# Shaping an antibody Fv against a cold-shock protein

A lysine projects from a loop of the target, a cold-shock protein from Bacteriovoracales, with acidic residues beside it and a patch of phenylalanines on the neighbouring strands. The binder is an antibody Fv that spans this site. All structures here are computer models, and every binding effect is predicted from them rather than measured.

Target: MFTGQVKFLDLEKGFGFIRPDEDMDDLFFHKSACEDGVPYDGDRVIFKISKRPKGLSAIHVKILTEDKE

Starting design: VH: QVQLVQSGAEVKKPGSSVKVSCKASGGSFSDSTFSWVRQAPGQGLEYLGYIIIFEDITNYNEKFKGRVTITADKSTSTAYMELSSLRSEDTAVYYCARESIGSSSSSDYNEVWGQGTMVTVSS VL: DVVMTQSPLSLPVTLGQPASISCRSSQSLPRKNALASINWFQQRPGQSPRRLIYKGSNRESGVPDRFSGSGSGTDFTLKISRVEAEDVGVYYCMQATGGTSTFGQGTKLEIK

Modelled complex:
Amino acid sequence: MFTGQVKFLDLEKGFGFIRPDEDMDDLFFHKSACEDGVPYDGDRVIFKISKRPKGLSAIHVKILTEDKE
Amino acid sequence: QVQLVQSGAEVKKPGSSVKVSCKASGGSFSDSTFSWVRQAPGQGLEYLGYIIIFEDITNYNEKFKGRVTITADKSTSTAYMELSSLRSEDTAVYYCARESIGSSSSSDYNEVWGQGTMVTVSS
Amino acid sequence: DVVMTQSPLSLPVTLGQPASISCRSSQSLPRKNALASINWFQQRPGQSPRRLIYKGSNRESGVPDRFSGSGSGTDFTLKISRVEAEDVGVYYCMQATGGTSTFGQGTKLEIK
Repeated sequence: MFTGQVKFLDLEKGFGFIRPDEDMDDLFFHKSACEDGVPYDGDRVIFKISKRPKGLSAIHVKILTEDKE
Repeated sequence: QVQLVQSGAEVKKPGSSVKVSCKASGGSFSDSTFSWVRQAPGQGLEYLGYIIIFEDITNYNEKFKGRVTITADKSTSTAYMELSSLRSEDTAVYYCARESIGSSSSSDYNEVWGQGTMVTVSS
Repeated sequence: DVVMTQSPLSLPVTLGQPASISCRSSQSLPRKNALASINWFQQRPGQSPRRLIYKGSNRESGVPDRFSGSGSGTDFTLKISRVEAEDVGVYYCMQATGGTSTFGQGTKLEIK
């Protein structure tokens, strides 16, 4: 499992990017890969990474509520 | 730099289907979203749905969910919208619009619209 | 469905004067970022629409800074600080809640 912060959410199309806490590129996510609601800009999240032919995406995305690191 | 060219005007009978194409040039097709919006003559705008090419994710306006299909062909850089069971109230100009899924730093960020495709449904 | 209601529907404006277009949602938009759910579009006569404002207050690249968006709760506004001849057209608000997007009925801006 990985953690990070939502960089932005496109509300119209339900997609966005996560900035991982790890030193790696920003990751695409879509609302369909979210488990406990759709995170917004700045929300902290926990997720798994899916390897796709065209790059990496976040899956099983959960909002980290009141979880301080 | 991104341009969208839509297919030509169509005249259809009630009960038939129409498939409108939206060919993109410039930008990265795989890193695109396409939206479809229609406008009946003298009326406002109505949202039909979208496709996110990267993940092949579609979403449809519930009003049209049983009748609208949005697809894409990566080999031709073309998005499609098909509307079935046509009725006279489906007479409208159909627009496609494209936006990049990239970060806020991309100059490919602006939303670009096609020229529109007139679909006339007449008995 | 969320109904977006624009006012006025017809807006005659003197060149160089400010213009203000109101858009109201029939129900609360997502609590955290209601304004961010709002886009504004311009359609000049005989042309395709174009997006002016996204996420409530962000101007699309190439849109003059005389255009601004604001609002909160269920009330949203597009302002043009000084109307120019090229601003003639119909303006639409749109709510984007991650489900079904809906447009207002449009406001026709014309020079009197």

Numbering is sequential along each chain. Binder residues are marked VH or VL, and unmarked residues belong to the target. At the start, that lysine, Lys13, meets VH Thr33, VH Tyr50 and VH Glu99, while CDR-H2 and CDR-H3 cover Phe15 and Phe28. Each candidate is made from the incumbent, the best design so far, and compared with it.

1. VH Ser100→Pro + VH Ser103→Gly + VL Pro30→Gln weakens predicted affinity. In the incumbent, VH Ser103 rests against Lys7, VH Ser100 grazes Phe15, and VL Pro30 has no lasting contact. The candidate cannot be placed reliably on the target. Altering prolines and glycines may disturb loop shape, but no single change can be blamed.

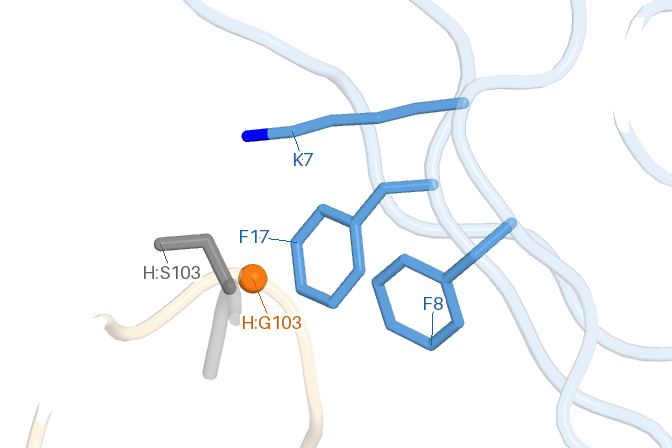
VH Ser103→Gly near Lys7, Phe8 and Phe17, with the old side chain in gray, the new in orange and the target's residues in blue. Each close-up shows one of several predicted models, with close polar atoms joined by dashes; the discussion ignores those that don't recur across predictions.

2. Given VH Ser30→Tyr + VH Tyr50→His + VH Gly102→Phe, the candidate is expected to fall short of the incumbent. VH Tyr50 lies against Lys13 and hydrogen-bonds to its backbone, whereas the other two positions only brush the target. The shorter histidine may miss that bond, though the pose is uncertain and the changes cannot be separated.

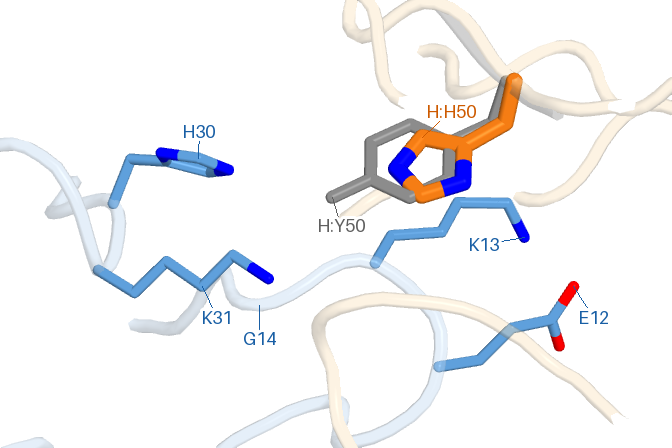
VH Tyr50→His, laid onto the incumbent's pose, near Glu12, Lys13 and His30.

3. The verdict on VH Glu99→Asn is improved predicted binding. The CDR-H3 glutamate forms a salt bridge with Lys13 but also sits close to the negative Asp10. Neutral asparagine gives up both, and VH Tyr109 now lies against Phe8 and Asp10, hydrogen-bonding to the latter. Less repulsion and these new contacts plausibly outweigh the lost bridge here. This candidate becomes the incumbent.

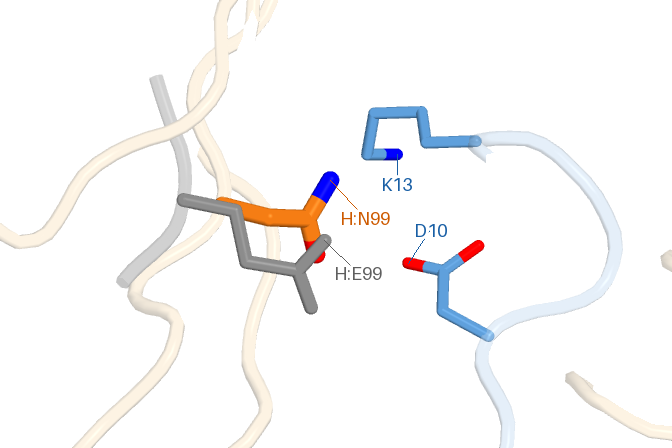
VH Glu99→Asn beside Asp10 and Lys13.

4. With VH Tyr50→Arg + VL Ser37→Leu + VL Lys55→Tyr, the modelled hold is far looser than the incumbent's. VL Lys55, in CDR-L2, touches Phe8, hydrogen-bonds to the Leu9 backbone and pairs with Asp41, while VL Ser37 only skims Leu11. No dependable pose emerges, but tyrosine cannot keep the salt bridge, and arginine would bring positive charge toward Lys13.

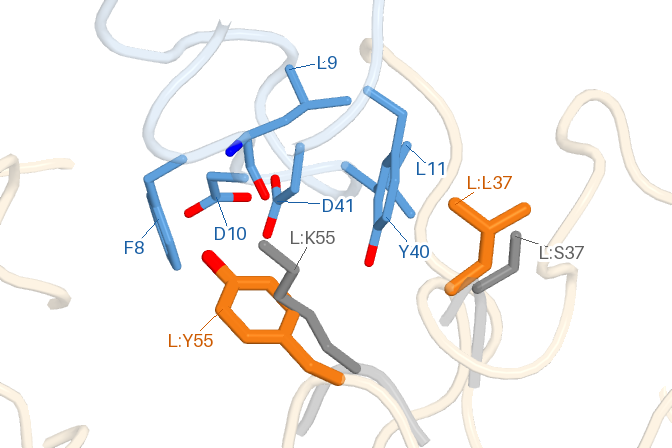
VL Lys55→Tyr and VL Ser37→Leu, laid onto the incumbent's pose, near Leu9, Leu11 and Asp41.

5. Carrying VH Ile52→Asp + VL Lys32→Asn, the Fv is predicted to bind far worse. In the incumbent, VH Ile52 covers Phe15 and VL Lys32 forms a salt bridge with Asp43. The candidate's placement is unresolved. Burying a carboxylate against an aromatic ring and removing a charge pair could both be costly.

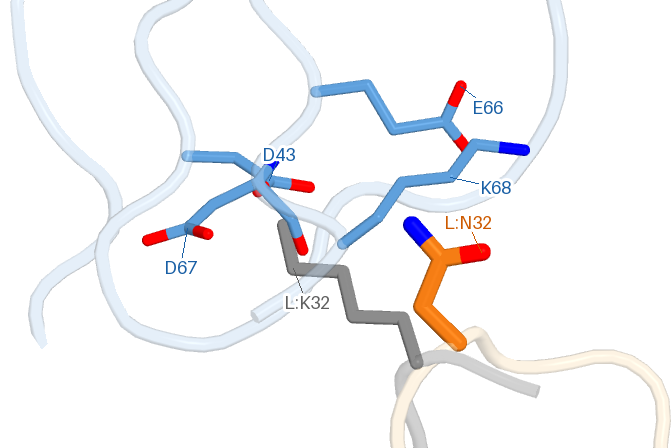
VL Lys32→Asn, laid onto the incumbent's pose, near Asp43, Glu66 and Asp67.

6. VH Tyr50→Glu, within CDR-H2, strongly disfavors computed binding. A glutamate near Lys13 might look attractive, but the tyrosine works through a ring lying against the lysine and a hydrogen bond to its backbone. With no trustworthy pose, the explanation is an inference: opposite charge does not replace that fit.

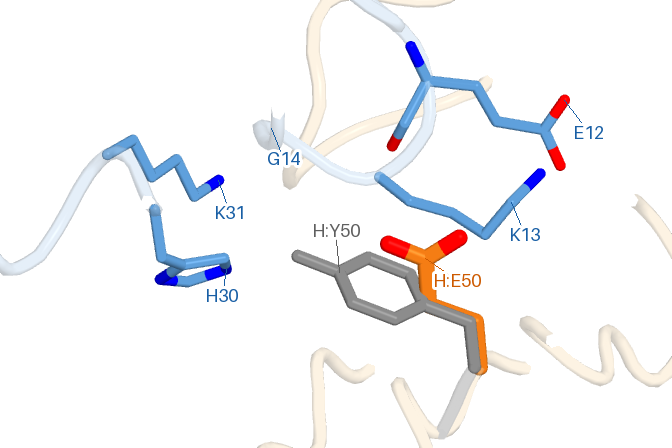
VH Tyr50→Glu, laid onto the incumbent's pose, near Glu12, Lys13 and His30.

7. VH Tyr50→Leu + VH Phe54→Trp + VH Ser103→Pro lowers predicted affinity. Leucine cannot hydrogen-bond to the Lys13 backbone, tryptophan adds bulk where VH Phe54 meets Phe28 and Lys54, and proline constrains a position that grazes Phe17. Any of these could matter, and the modelled complex is too uncertain to say which.

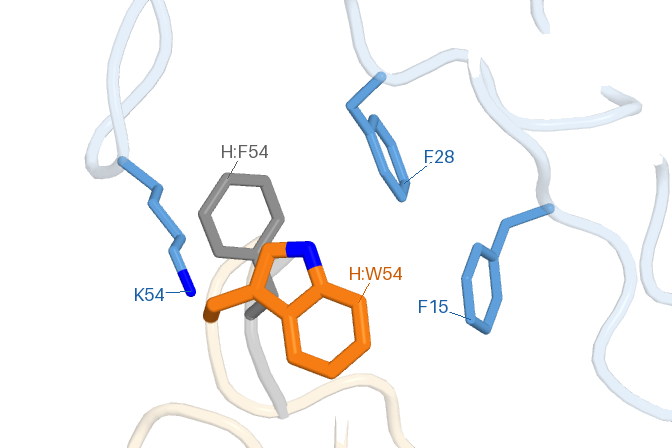
VH Phe54→Trp with Phe15, Phe28 and Lys54.

8. Given VH Glu55→Trp + VL Ser37→Leu, binding is expected to fall far short of the incumbent's. VH Glu55 leans on Phe28, forms a salt bridge with Arg52 and hydrogen-bonds to Ser57, whereas VL Ser37 hardly reaches Leu11. Losing the glutamate's polar partners is a plausible cause, but the pose is unsettled and the leucine may contribute.

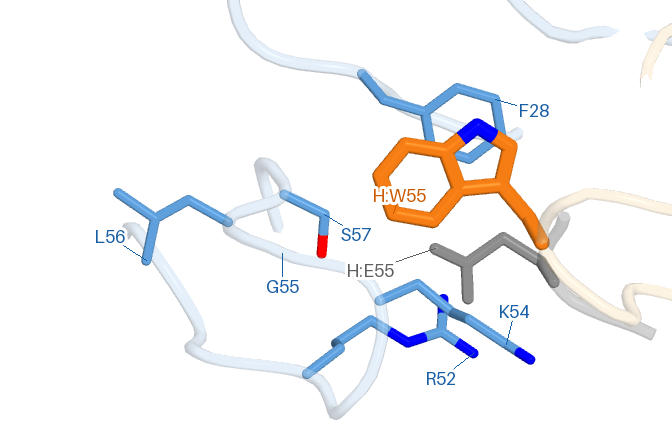
VH Glu55→Trp with Phe28, Arg52 and Ser57.

9. For VL Gly98→Leu, the computed verdict is improved binding. The CDR-L3 glycine offers only a backbone hydrogen bond to Lys31. Leucine keeps it, adds a backbone bond with Leu11 and nestles against Leu9, Leu11 and Val38. Covering this hydrophobic patch probably explains the gain, even though VH Tyr109 leaves Phe8 and Asp10. The leucine is carried forward.

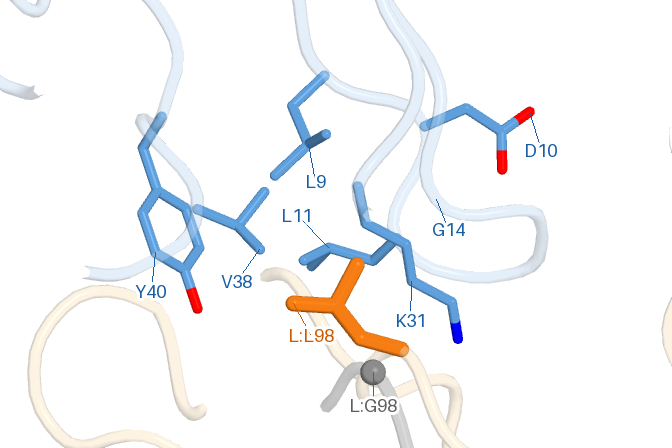
VL Gly98→Leu among Leu9, Leu11, Lys31 and Val38.

10. With VH Tyr50→Gln + VH Glu55→Val, the predicted hold is much looser than the incumbent's. The pair removes both the ring beside Lys13 and the carboxylate that engages Arg52 and Ser57. Both CDR-H2 losses may count, though no reliable pose confirms this.

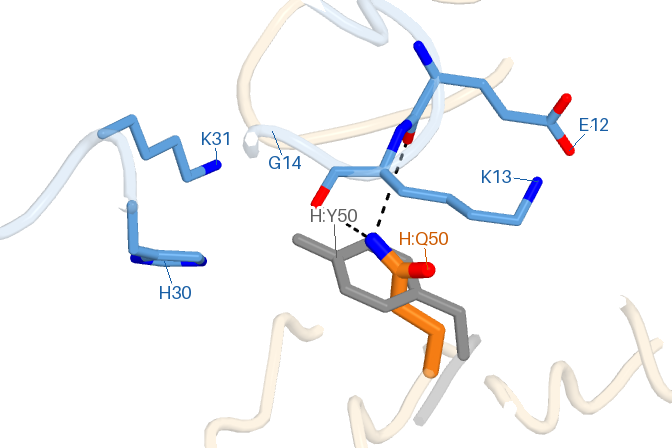
VH Tyr50→Gln near Glu12, Lys13 and His30.

11. VH Ser105→Tyr + VL Arg31→Tyr improves predicted affinity. Neither old residue has a steady partner on the target. Now VH Tyr105 lies against Phe8 and VL Tyr31 against Leu11. VH Ser103 also gains a backbone hydrogen bond to Lys7 and contact with Asp26, while VL Lys32 leaves Tyr40. The rings seem to extend the nonpolar interface, in unknown shares, and both join the incumbent.

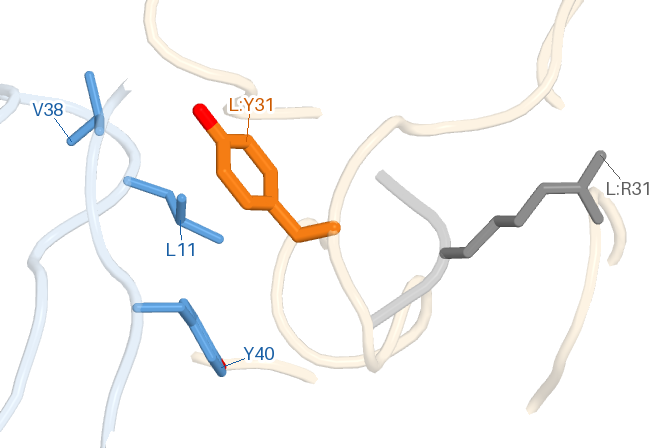
VL Arg31→Tyr near Leu11, Val38 and Tyr40, with the old binder laid onto the new pose.

12. Given VH Ser104→Tyr, the candidate is expected to trail the incumbent by a wide margin. The serine brushes Lys7, and the tyrosine finds no stable partner. CDR-L1 gains contact with Tyr40, but VH Ser103 loses Lys7 and Phe17, and VH Glu55 loses its bridge to Arg52. In this version of CDR-H3, the ring appears to unsettle contacts elsewhere.

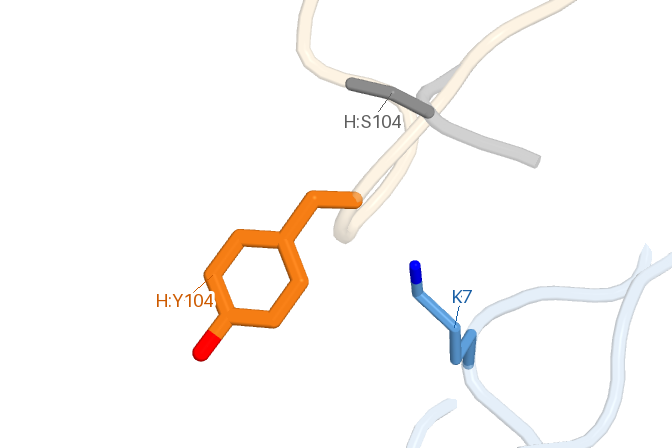
VH Ser104→Tyr near Lys7.

13. The verdict on VH Gly102→Tyr + VH Ser104→Tyr is improved predicted binding. Both old residues only skim the target. VH Tyr102 now sits on Phe17, and VH Tyr104 meets Phe8 and hydrogen-bonds to Asp10. VH Tyr105 takes over from VH Ser103 at Lys7, Phe17 and Asp26. Since VH Tyr104 alone fares poorly, VH Tyr102 probably reshapes the loop so that the rings fit together. Both changes are kept.

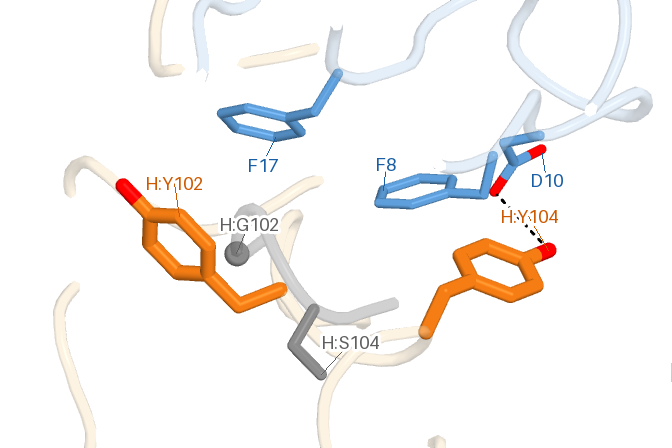
VH Gly102→Tyr and VH Ser104→Tyr near Phe8, Asp10 and Phe17, with the old binder laid onto the new pose.

14. With VH Asn99→Glu + VL Ala36→Ser + VL Gly99→Asp, the modelled hold is firmer than the incumbent's. VH Glu99 regains both its Lys13 salt bridge and its closeness to Asp10. VL Ser36 hydrogen-bonds to Tyr40, which the alanine only grazes, and VL Asp99, like the glycine, has no lasting contact. All three are carried forward, but given candidate 3, the glutamate itself cannot be assumed to help.

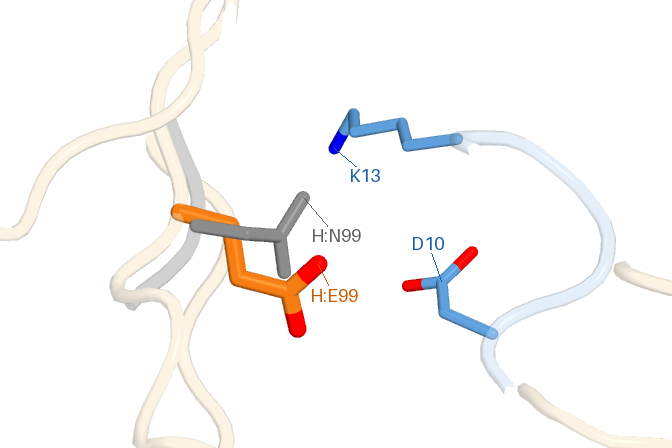
VH Asn99→Glu beside Asp10 and Lys13.

15. Carrying VL Ser37→Lys, the Fv is predicted to bind worse. Either side chain at this CDR-L1 position makes only glancing contact with Leu11, and VH Ser30 even gains a hydrogen bond to Lys54. The contacts do not explain the decline.

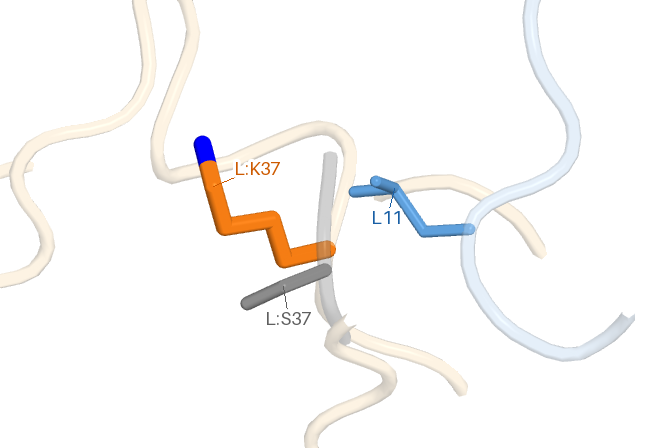
VL Ser37→Lys near Leu11.

16. VH Ser35→His + VL Ala96→Trp strongly disfavors computed binding. VL Ala96 fits against Leu11 and Glu12, and VH Ser35 lies just within reach of Glu12 and Lys13. Larger side chains may crowd this target loop out, although the candidate has no clear pose to show it.

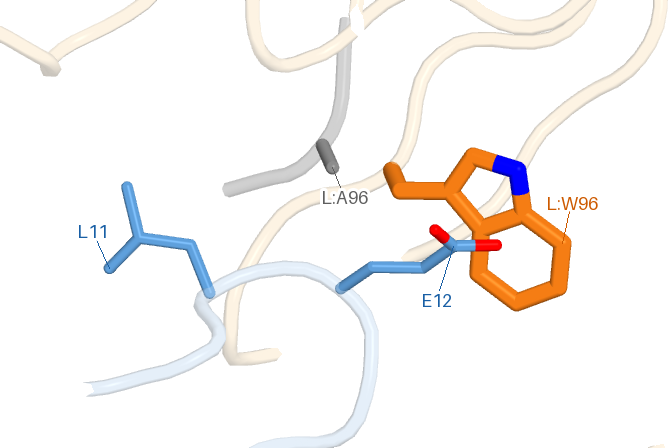
VL Ala96→Trp near Leu11 and Glu12.

17. VH Asn59→Trp + VL Ser37→Ile + VL Ser101→Lys weakens predicted affinity. The first two positions still only brush Lys31 and Leu11, respectively. VL Lys101 turns a faint touch on Glu12 into close contact and a hydrogen bond to its backbone, and VH Ile52 and VH Ile101 gain Lys13 and Phe28. However, VL Lys55 loses its Asp41 bridge, VL Met94 leaves Glu12 and VL Ala96 leaves Leu11. These losses may outweigh the gains.

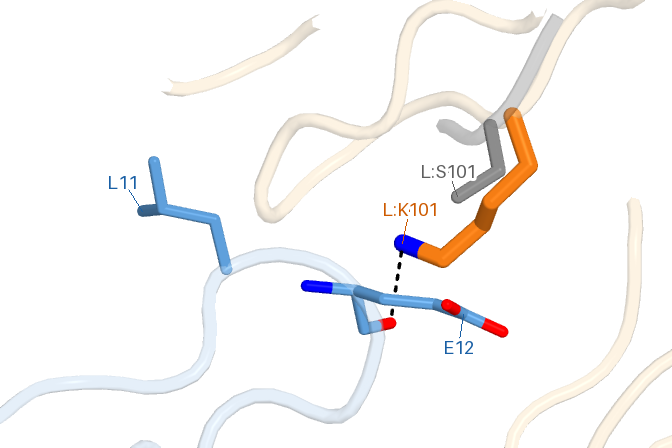
VL Ser101→Lys near Leu11 and Glu12.

The best design overall is candidate 14, predicted to bind far better than the start. It carries VH Gly102→Tyr + VH Ser104→Tyr + VH Ser105→Tyr + VL Arg31→Tyr + VL Ala36→Ser + VL Gly98→Leu + VL Gly99→Asp.

Final design: VH: QVQLVQSGAEVKKPGSSVKVSCKASGGSFSDSTFSWVRQAPGQGLEYLGYIIIFEDITNYNEKFKGRVTITADKSTSTAYMELSSLRSEDTAVYYCARESIYSYYSSDYNEVWGQGTMVTVSS VL: DVVMTQSPLSLPVTLGQPASISCRSSQSLPYKNALSSINWFQQRPGQSPRRLIYKGSNRESGVPDRFSGSGSGTDFTLKISRVEAEDVGVYYCMQATLDTSTFGQGTKLEIK

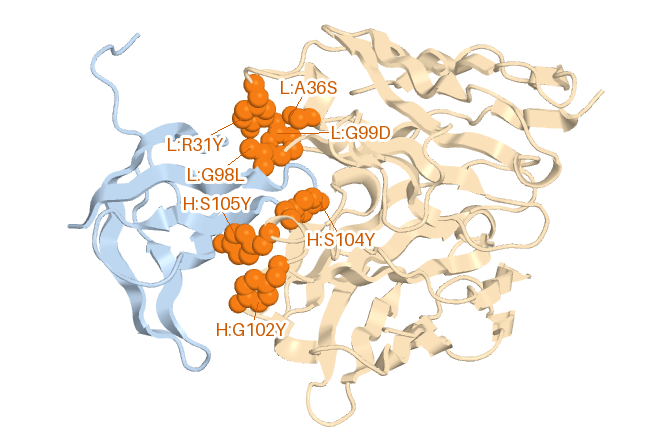
The final complex, with the target pale blue, the binder pale orange and side chains that differ from the start as orange spheres.

The predictions favor a binder that covers this target's exposed nonpolar surface. VH Tyr102, VH Tyr104 and VH Tyr105 lie as an aromatic group over Phe8 and Phe17, while hydrophobic VH Ile52, VH Phe54, VH Ile57 and VH Ile101 cover Phe15 and Phe28. VL Leu98 and VL Tyr31 suit the patch formed by Leu11, Val38 and Tyr40.

They also favor well-matched polar partners: VH Tyr50 and VH Thr33 at Lys13, VH Tyr47 at Glu12, acidic VH Glu55 at Arg52, basic VL Lys55 at Asp41, and VL Ser36 at Tyr40. An acid at VH position 99 is a compromise between Lys13 and Asp10.

The clearest thing to avoid is replacing VH Tyr50, since every candidate that does so ranks lower. The predictions also disfavor lysine at VL position 37, and VH Tyr104 without VH Tyr102. On the weaker evidence of combined changes, they discourage a charge at VH position 52, losing VH Glu55 or VL Lys55, and adding bulk at VH Ser35 and VL Ala96.